Designing a minibinder for a Streptomyces DUF6415 protein

How can a small helical protein hold on to a surface that mixes oily side chains with charged ones? That is the problem posed by this site on a DUF6415 family natural product biosynthesis protein from Streptomyces albidoflavus. Valines, alanine and leucine lie along a helix, with arginine, aspartate and glutamine nearby, and burying the first group risks stripping water from the second.

Target sequence: MPTTETIEDLIEEGLRQGPVPSYVRVGQLNQAIRTEVARAIPLVTARAEHLPDTQRAEISAAIAAAERTLAGGLGDGLVSAVAHVQLLARHARTLRSYEPDAT

Starting binder, 87 residues: SDDDEEALADYRRFLRENKPSPAERRLIKKFVKRVQRKARKVDSKKKRKKLRKLLREFLRIAASADDAEMVAFFVKLYGRHLDRILQ

Predicted structure:
């Protein structure tokens, strides 16, 4: 049985509003979740092109929000980094919900 | 003060651009006022600069929050940072 954490596990950890993780752990979450957001964007973009205007507008807004977060960074210190990772995790969850086969 | 006016202007701009829910707005306004109160008592230029940066970053991240629960979490996070700056 593999011991590797799934991306779903990492996203859920990023969404938690409990105790603040270590800086090293925040960095790991940032790297993995940023990669997932970046992976999801072109797939969700392609799907949106085939949807009615209202659904396409909703998805386009979600993509724009995710891209704004990706353009930023961890900021200055642990607090900014934790906040950034939680935003990334929210974006990843939202974008994954729009994927054609949300598995 | 100049810091108070700057913070209020930043907060009003945030409201115009993001239109937070009433619950989110209450939490954000309360935190902005908390930072303003603390900043008035600080005579260190370096600490005041850190407080301005903290408030702007808080508003930037709050603009992306999905609900009041997320805003409340950010208030807790940035409240701890605020306390650390003030010692």
């Amino acid at each position: 049985m593999p011991t590797t954490e799934t991306i779903e596990d990492l996203i859920e950890e990023g969404l938690r509003q409990g105790p603040v993780p270590s800086y090293v752990r925040v960095g790991q979450l940032n790297q993995a979740i940023r990669t997932e957001v970046a992976r999801a964007i072109p797939l969700v973009t392609a799907r949106a092109e085939h949807l009615p205007d209202t659904q396409r507008a909703e998805i386009s807004a979600a993509i724009a929000a995710a891209e704004r977060t990706l353009a930023g960074g961890l900021g200055d210190g642990l607090v900014s980094a934790v906040a950034h990772v939680q935003l990334l995790a929210r974006h990843a969850r939202t974008l994954r919900s729009y994927e054609p086969d949300a598995t | 003060s100049d810091d108070d006016e700057e913070a209020l202007a930043d907060y009003r701009r945030f409201l115009r651009e993001n239109k937070p829910s009433p619950a989110e707005r209450r939490l954000i306004k309360k935190f902005v006022k908390r930072v303003q109160r603390k900043a008035r008592k600080v005579d260190s230029k370096k600490k005041r600069k850190k407080l301005r940066k903290l408030l702007r970053e808080f508003l930037r991240i709050a603009a992306s929050a999905d609900d009041a629960e997320m805003v409340a979490f950010f208030v807790k996070l940035y409240g701890r940072h605020l306390d650390r700056i003030l010692q």

All structures and effects here come from computer prediction, and none has been confirmed by experiment. At the start, the binder's third and fourth helices face the stretch from target V79 to L87, while the loop between them meets target R90. Every swap is in the binder, and each design is compared with the working design, the best one so far.

1. Would I61L, F73L and F74Y together make the binder better? Probably not; it looks worse, and the starting design stays. Binder I61 and F74 both rest against target A83 and L87, and F73 against target Q17 and Q86. After the swaps, the model cannot place the binder reliably. A reshaped side chain or a new hydroxyl may suit the nonpolar patch poorly, but no single swap can be blamed.

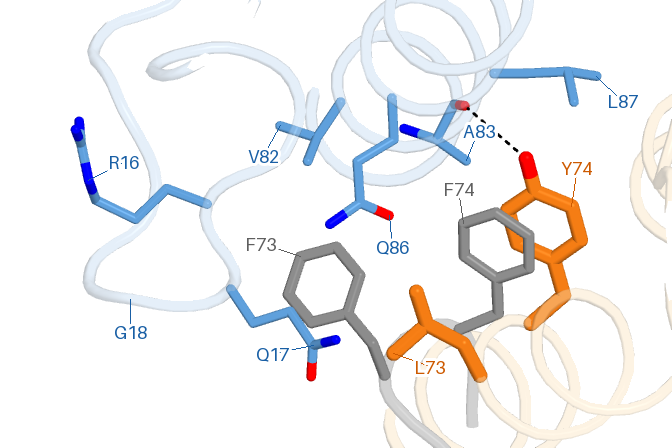
F73L and F74Y near target Q17, A83, Q86 and L87, with old side chains in gray, new ones in orange and target residues in blue. Each close-up shows one of several predicted models, with close polar atoms joined by dashes; the text counts only contacts that most of the models share.

2. Is the combination of A65G, L77G and Y78F enhancing, neutral or detrimental to affinity? Detrimental, by prediction. Binder A65 in the loop grazes target L87, while on helix 4, L77 covers target V82 and A83, and Y78 meets target V79. The variant has no dependable docking position. Glycine removes the leucine's nonpolar surface and can loosen a helix, a plausible cause that this design does not isolate.

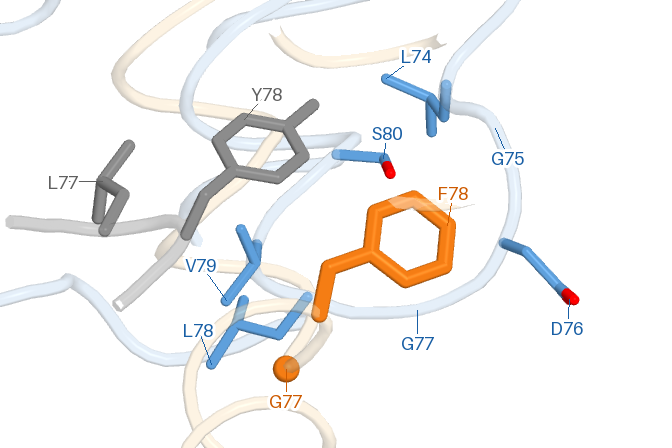
L77G and Y78F, laid onto the earlier design's pose, near target D76, L78, V79 and S80.

3. Could you tell me whether D66Q, F73G and K76R improve affinity? Yes, predicted affinity improves greatly, and all three enter the working design. Loop residue 66 trades a salt bridge with target R90 for a hydrogen bond to target H91. On helix 4, removing the F73 ring gives up packing against target Q17 and Q86; G73 only brushes Q17. R76 brushes it too, where the lysine had no lasting contact. Losing a bulky ring beside polar residues may let the helix settle, though the credit belongs to the set.

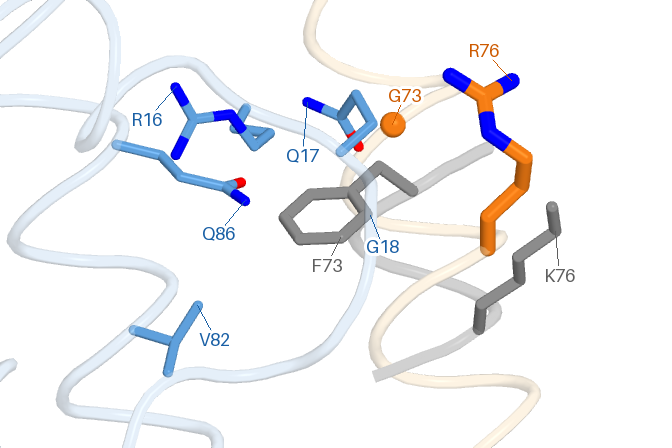
F73G and K76R near target R16, Q17, V82 and Q86.

4. Is L77F harmful or helpful to the complex? Very harmful, according to the model. In the working design, binder L77 nestles among target V79, V82 and A83. With phenylalanine there, the predicted arrangement becomes uncertain. Both side chains are hydrophobic, so the likely trouble is shape: a broad, rigid ring may not fit where a branched leucine does.

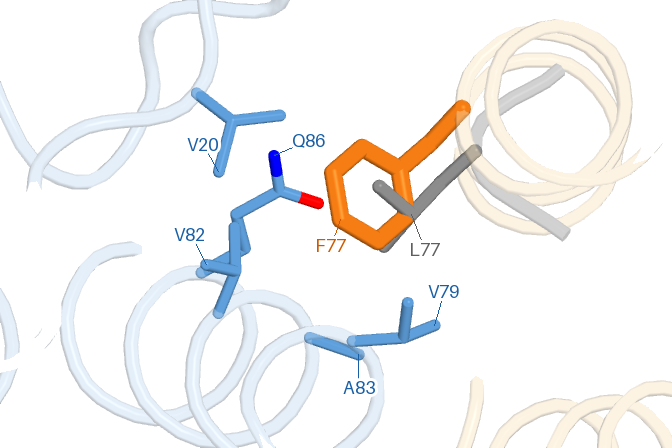
L77F beside target V20, V79, V82 and A83.

5. What consequence do G73N, L77F and H81W have for binding? It is predicted to become much weaker. Binder G73 lies lightly against target Q17, L77 sits in its nonpolar niche, and H81 leans on target V79. All three helix 4 positions grow, and no trustworthy complex emerges. L77F does similar damage alone, so this says little about the other two swaps.

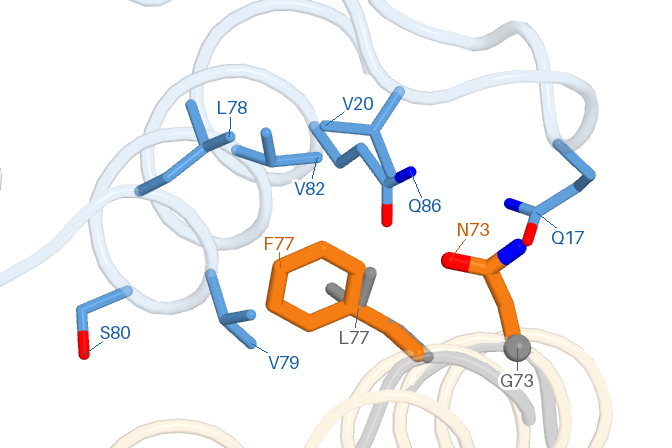
L77F and G73N, laid onto the earlier design's pose, near target Q17, V79, V82 and Q86.

6. Is the variant with I61T, D67P and M70Q a weaker or stronger partner? Much weaker, the prediction suggests. Binder I61 and M70 flank target L87 from helices 3 and 4, and D67 pairs with target R90. The model cannot settle on a placement for the variant. Two nonpolar side chains turn polar, while proline removes a charge and constrains the loop; any of these could matter.

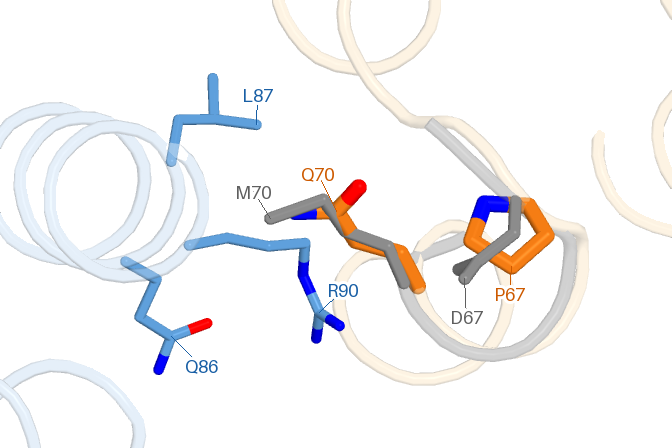
M70Q and D67P near target Q86, L87 and R90.

7. Would Q66D make the binder better? Probably not; it looks worse in the model. Restoring the original aspartate brings back the salt bridge to target R90 at the expense of the hydrogen bond to target H91. Binder D67 already pairs with that arginine, so a second negative charge may add little. This reversal suggests that Q66 contributes to the gain in design 3.

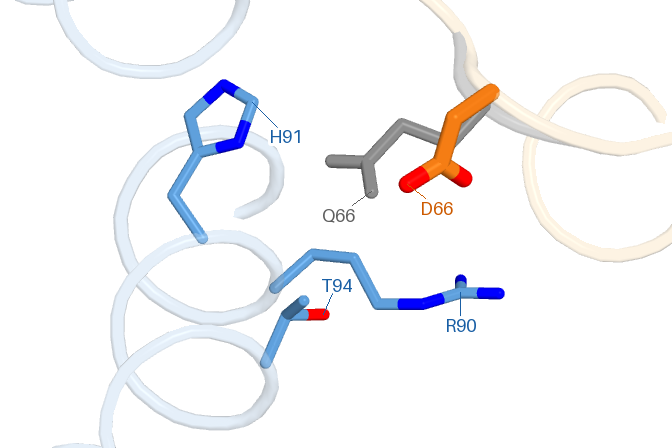
Q66D beside target R90, H91 and T94.

8. How should K53N, E57H and A65V be classed for affinity? As strongly detrimental in the prediction. On helix 3, K53 forms a salt bridge with target D76, and E57 skims target S80; neither replacement keeps a stable contact. V65 grazes target L87 as alanine does, and binder M70 picks up target Q86. The loss of polar contacts at this end seems the likeliest cause, though the swaps are not separated.

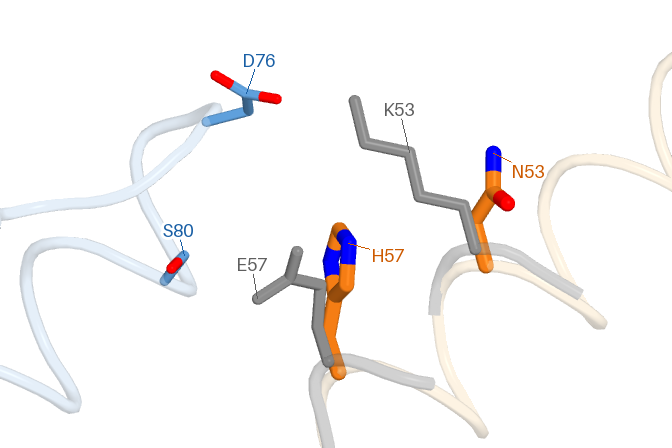
E57H and K53N near target D76 and S80.

9. Does Y78F improve affinity for the target? Yes, computed affinity improves, and F78 joins the working design. The tyrosine on helix 4 lies against target V79, and phenylalanine keeps that contact while also reaching target A83. Without a hydroxyl that prefers water, the ring may sit more comfortably on this oily surface. The same swap is part of design 2, where its companions apparently mask its value.

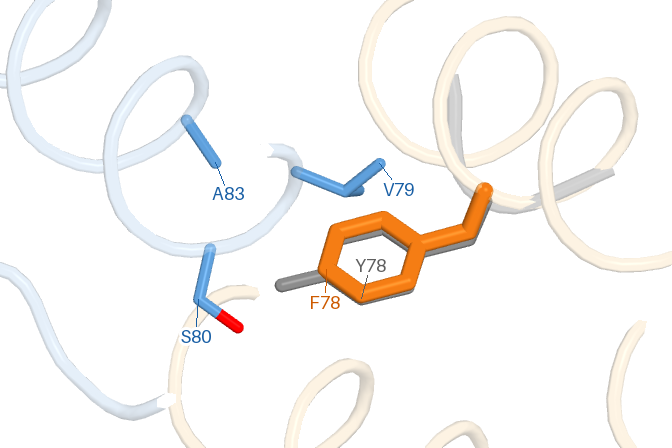
Y78F beside target V79, S80 and A83.

10. Does F74I harm or help the complex? It is predicted to do great harm. The binder's ring spans target A83 and L87, whereas isoleucine only just reaches L87. Binder S64 loses its hold on L87 as well. Hydrophobicity alone seems insufficient here: the shorter side chain probably leaves a gap in the middle of the interface.

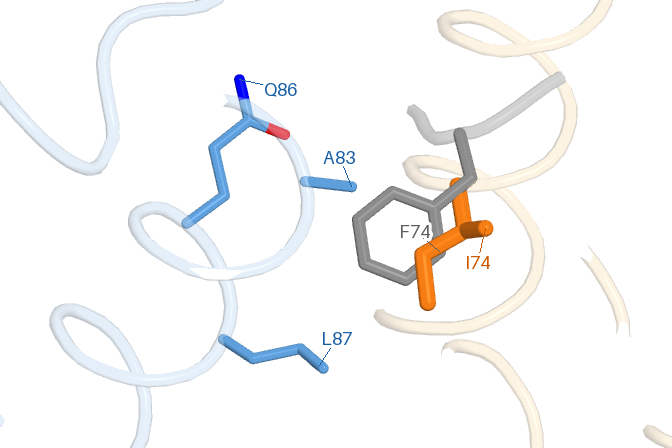
F74I beside target A83, Q86 and L87.

11. What does D67Y do to binding? Modelled binding becomes weaker. The loop aspartate's salt bridge to target R90 gives way to a tyrosine that lies against target R90 and H91 and hydrogen-bonds to target H91 and T94. Binder Q66 gains target A65 and binder M70 gains target Q86, but binder I61 slips off target L87. The new contacts apparently fail to repay the lost charge pair and nonpolar packing.

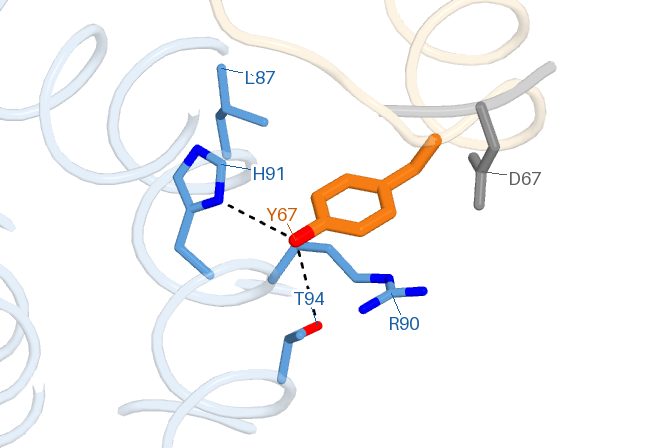
D67Y near target L87, R90, H91 and T94.

12. Is the D67E variant a weaker or stronger partner? Weaker, it appears from the model. Glutamate forms a salt bridge with target R90 just as aspartate does, so the contacts do not explain the drop. Perhaps the longer, more flexible side chain costs more to hold in place.

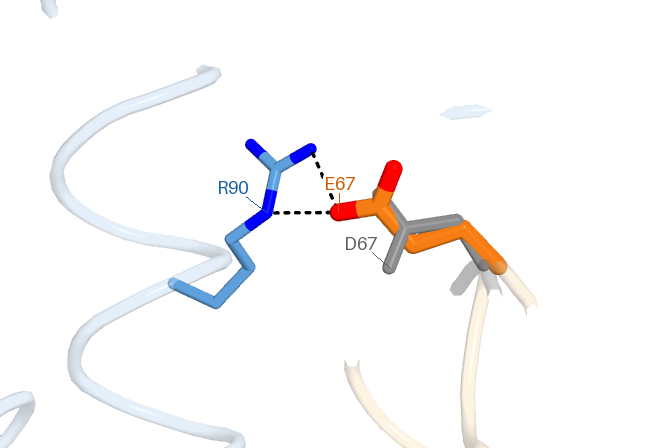
D67E beside target R90.

13. Would R76L give a better binder? Probably not; its predicted binding is worse. The arginine on helix 4 makes only glancing contact with target Q17, and leucine makes none that lasts. So small a contact hardly accounts for the result. An oily side chain may simply be ill suited to this polar edge.

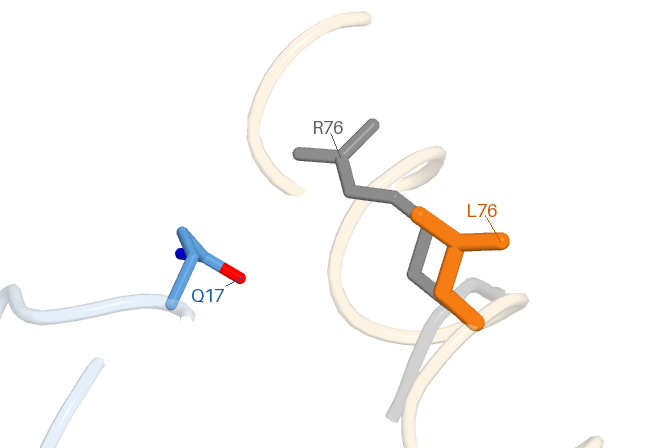
R76L near target Q17.

14. Is S64M enhancing, neutral or detrimental? Enhancing, as computed, and M64 is carried into the working design. Both serine and methionine at this helix 3 position touch target L87. The partner is unchanged, but a long, pliable, nonpolar side chain can presumably cover more of that leucine than a small polar one.

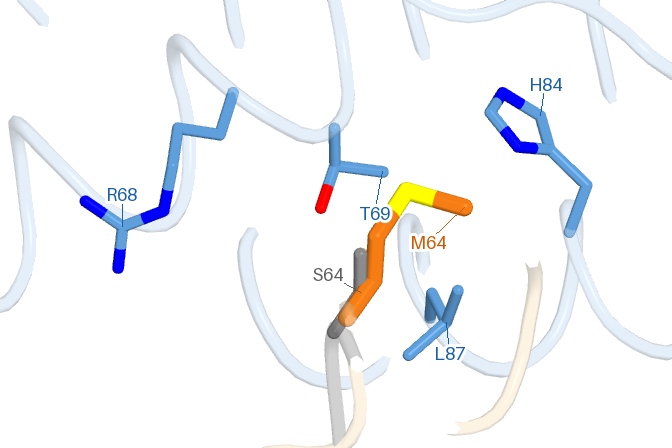
S64M near target R68, T69, H84 and L87.

15. Can you say whether M70V improves affinity? No, predicted affinity is about steady, and M70 stays. Methionine touches target L87 and R90, while valine keeps only R90. Binder I61 also leaves L87, and binder Q66 and D67 let go of R90. In exchange, binder R60 hydrogen-bonds to target S80 and the backbone of target G73, and the backbone of binder M64 to target R68. The gains and losses seem to cancel.

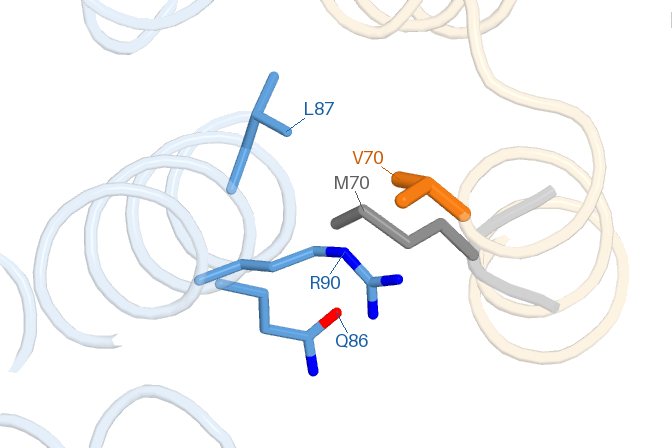
M70V near target Q86, L87 and R90.

16. Is R76Q harmful or helpful? Neither; it is roughly neutral in the model, and R76 is kept. Glutamine loses the faint contact with target Q17, while binder E69 gains a salt bridge to target R90. Taken with R76L, this suggests that polarity matters more than positive charge at position 76, although the new bridge could be hiding a loss.

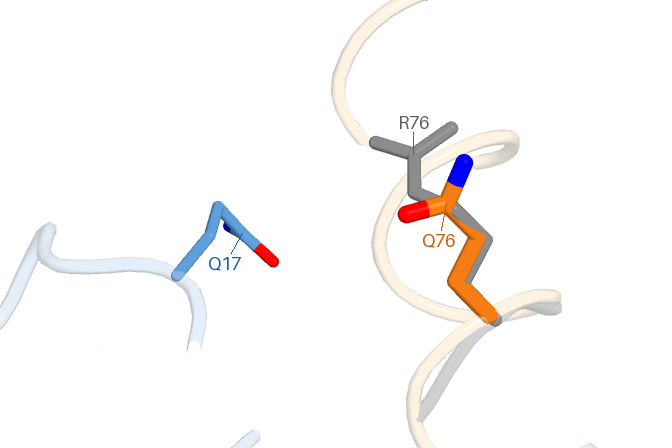
R76Q near target Q17.

17. What consequence does L77Y have for binding? It is expected to become much weaker. Leucine's fit among target V79, V82 and A83 is replaced by a complex that the model cannot define with any assurance. Tyrosine thus fares like phenylalanine, strengthening the inference that this niche has no room for an aromatic ring.

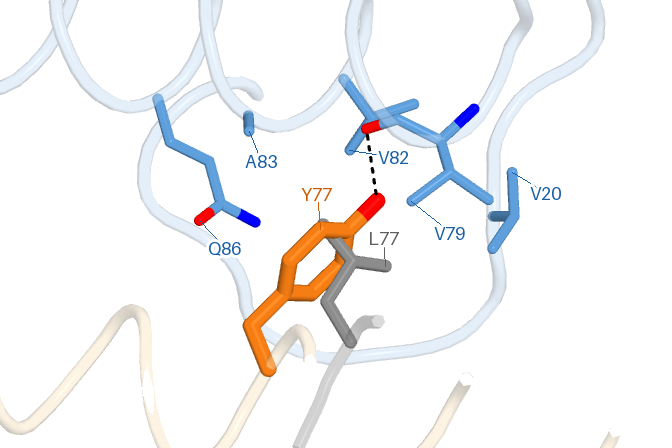
L77Y beside target V20, V79, V82 and A83.

18. Do E57F, I61Q and Q66P make a weaker or stronger partner? Far weaker, by prediction. Binder E57 now hydrogen-bonds to target S80 and the backbone of target D76, whereas F57 merely rests against D76. I61 touches target A83, H84 and L87, but Q61 keeps only A83. P66 retains target R90 and loses H91. Binder K53 also parts from target D76, and new contacts from binder M64 to target R68 and binder M70 to target Q86 evidently cannot offset the combined losses.

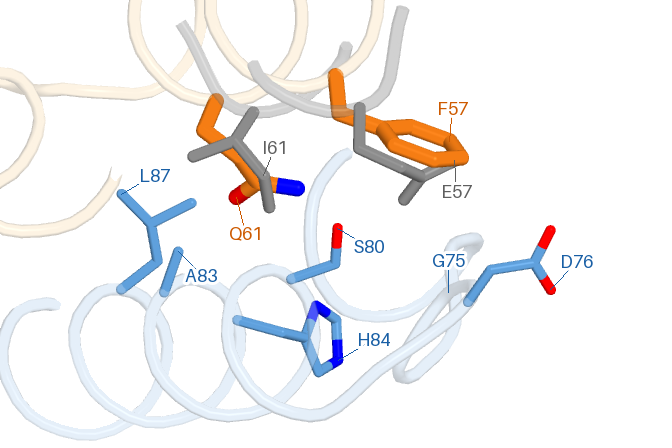
I61Q and E57F near target D76, S80, A83, H84 and L87.

The best overall is design 14, which carries S64M, D66Q, F73G, K76R and Y78F. It is predicted to bind far better than the start, with a confidently modelled interface.

Final binder: SDDDEEALADYRRFLRENKPSPAERRLIKKFVKRVQRKARKVDSKKKRKKLRKLLREFLRIAAMAQDAEMVAGFVRLFGRHLDRILQ

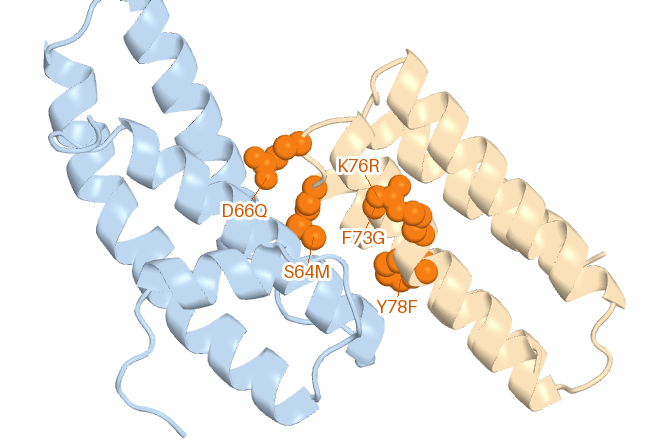
The whole final complex, with the target in pale blue, the binder in pale orange and side chains that differ from the start as orange spheres.

What, then, does this target want from a binder? The predictions favor a closely fitted nonpolar center over target V79, V82, A83 and L87. Binder position 77 suits leucine, and 74 needs the reach of phenylalanine. Position 78 prefers phenylalanine to tyrosine, lying beside H81 on target V79. Methionine at 64 joins I61 and M70 around target L87, although 70 tolerates valine and I61 is changed only alongside other swaps.

Around that center, the predictions favor specific polar partners: glutamine at 66 toward target H91, aspartate at 67 toward target R90, and a polar side chain at 76. K53 and E57 near target D76 and S80, like the glycine at 73, look worth keeping, on evidence from combined swaps only. The changes to avoid are an aromatic ring at 77, isoleucine at 74, leucine at 76, aspartate at 66, and glutamate or tyrosine at 67. In these models, extra contacts or a conserved charge are no guarantee of a better fit.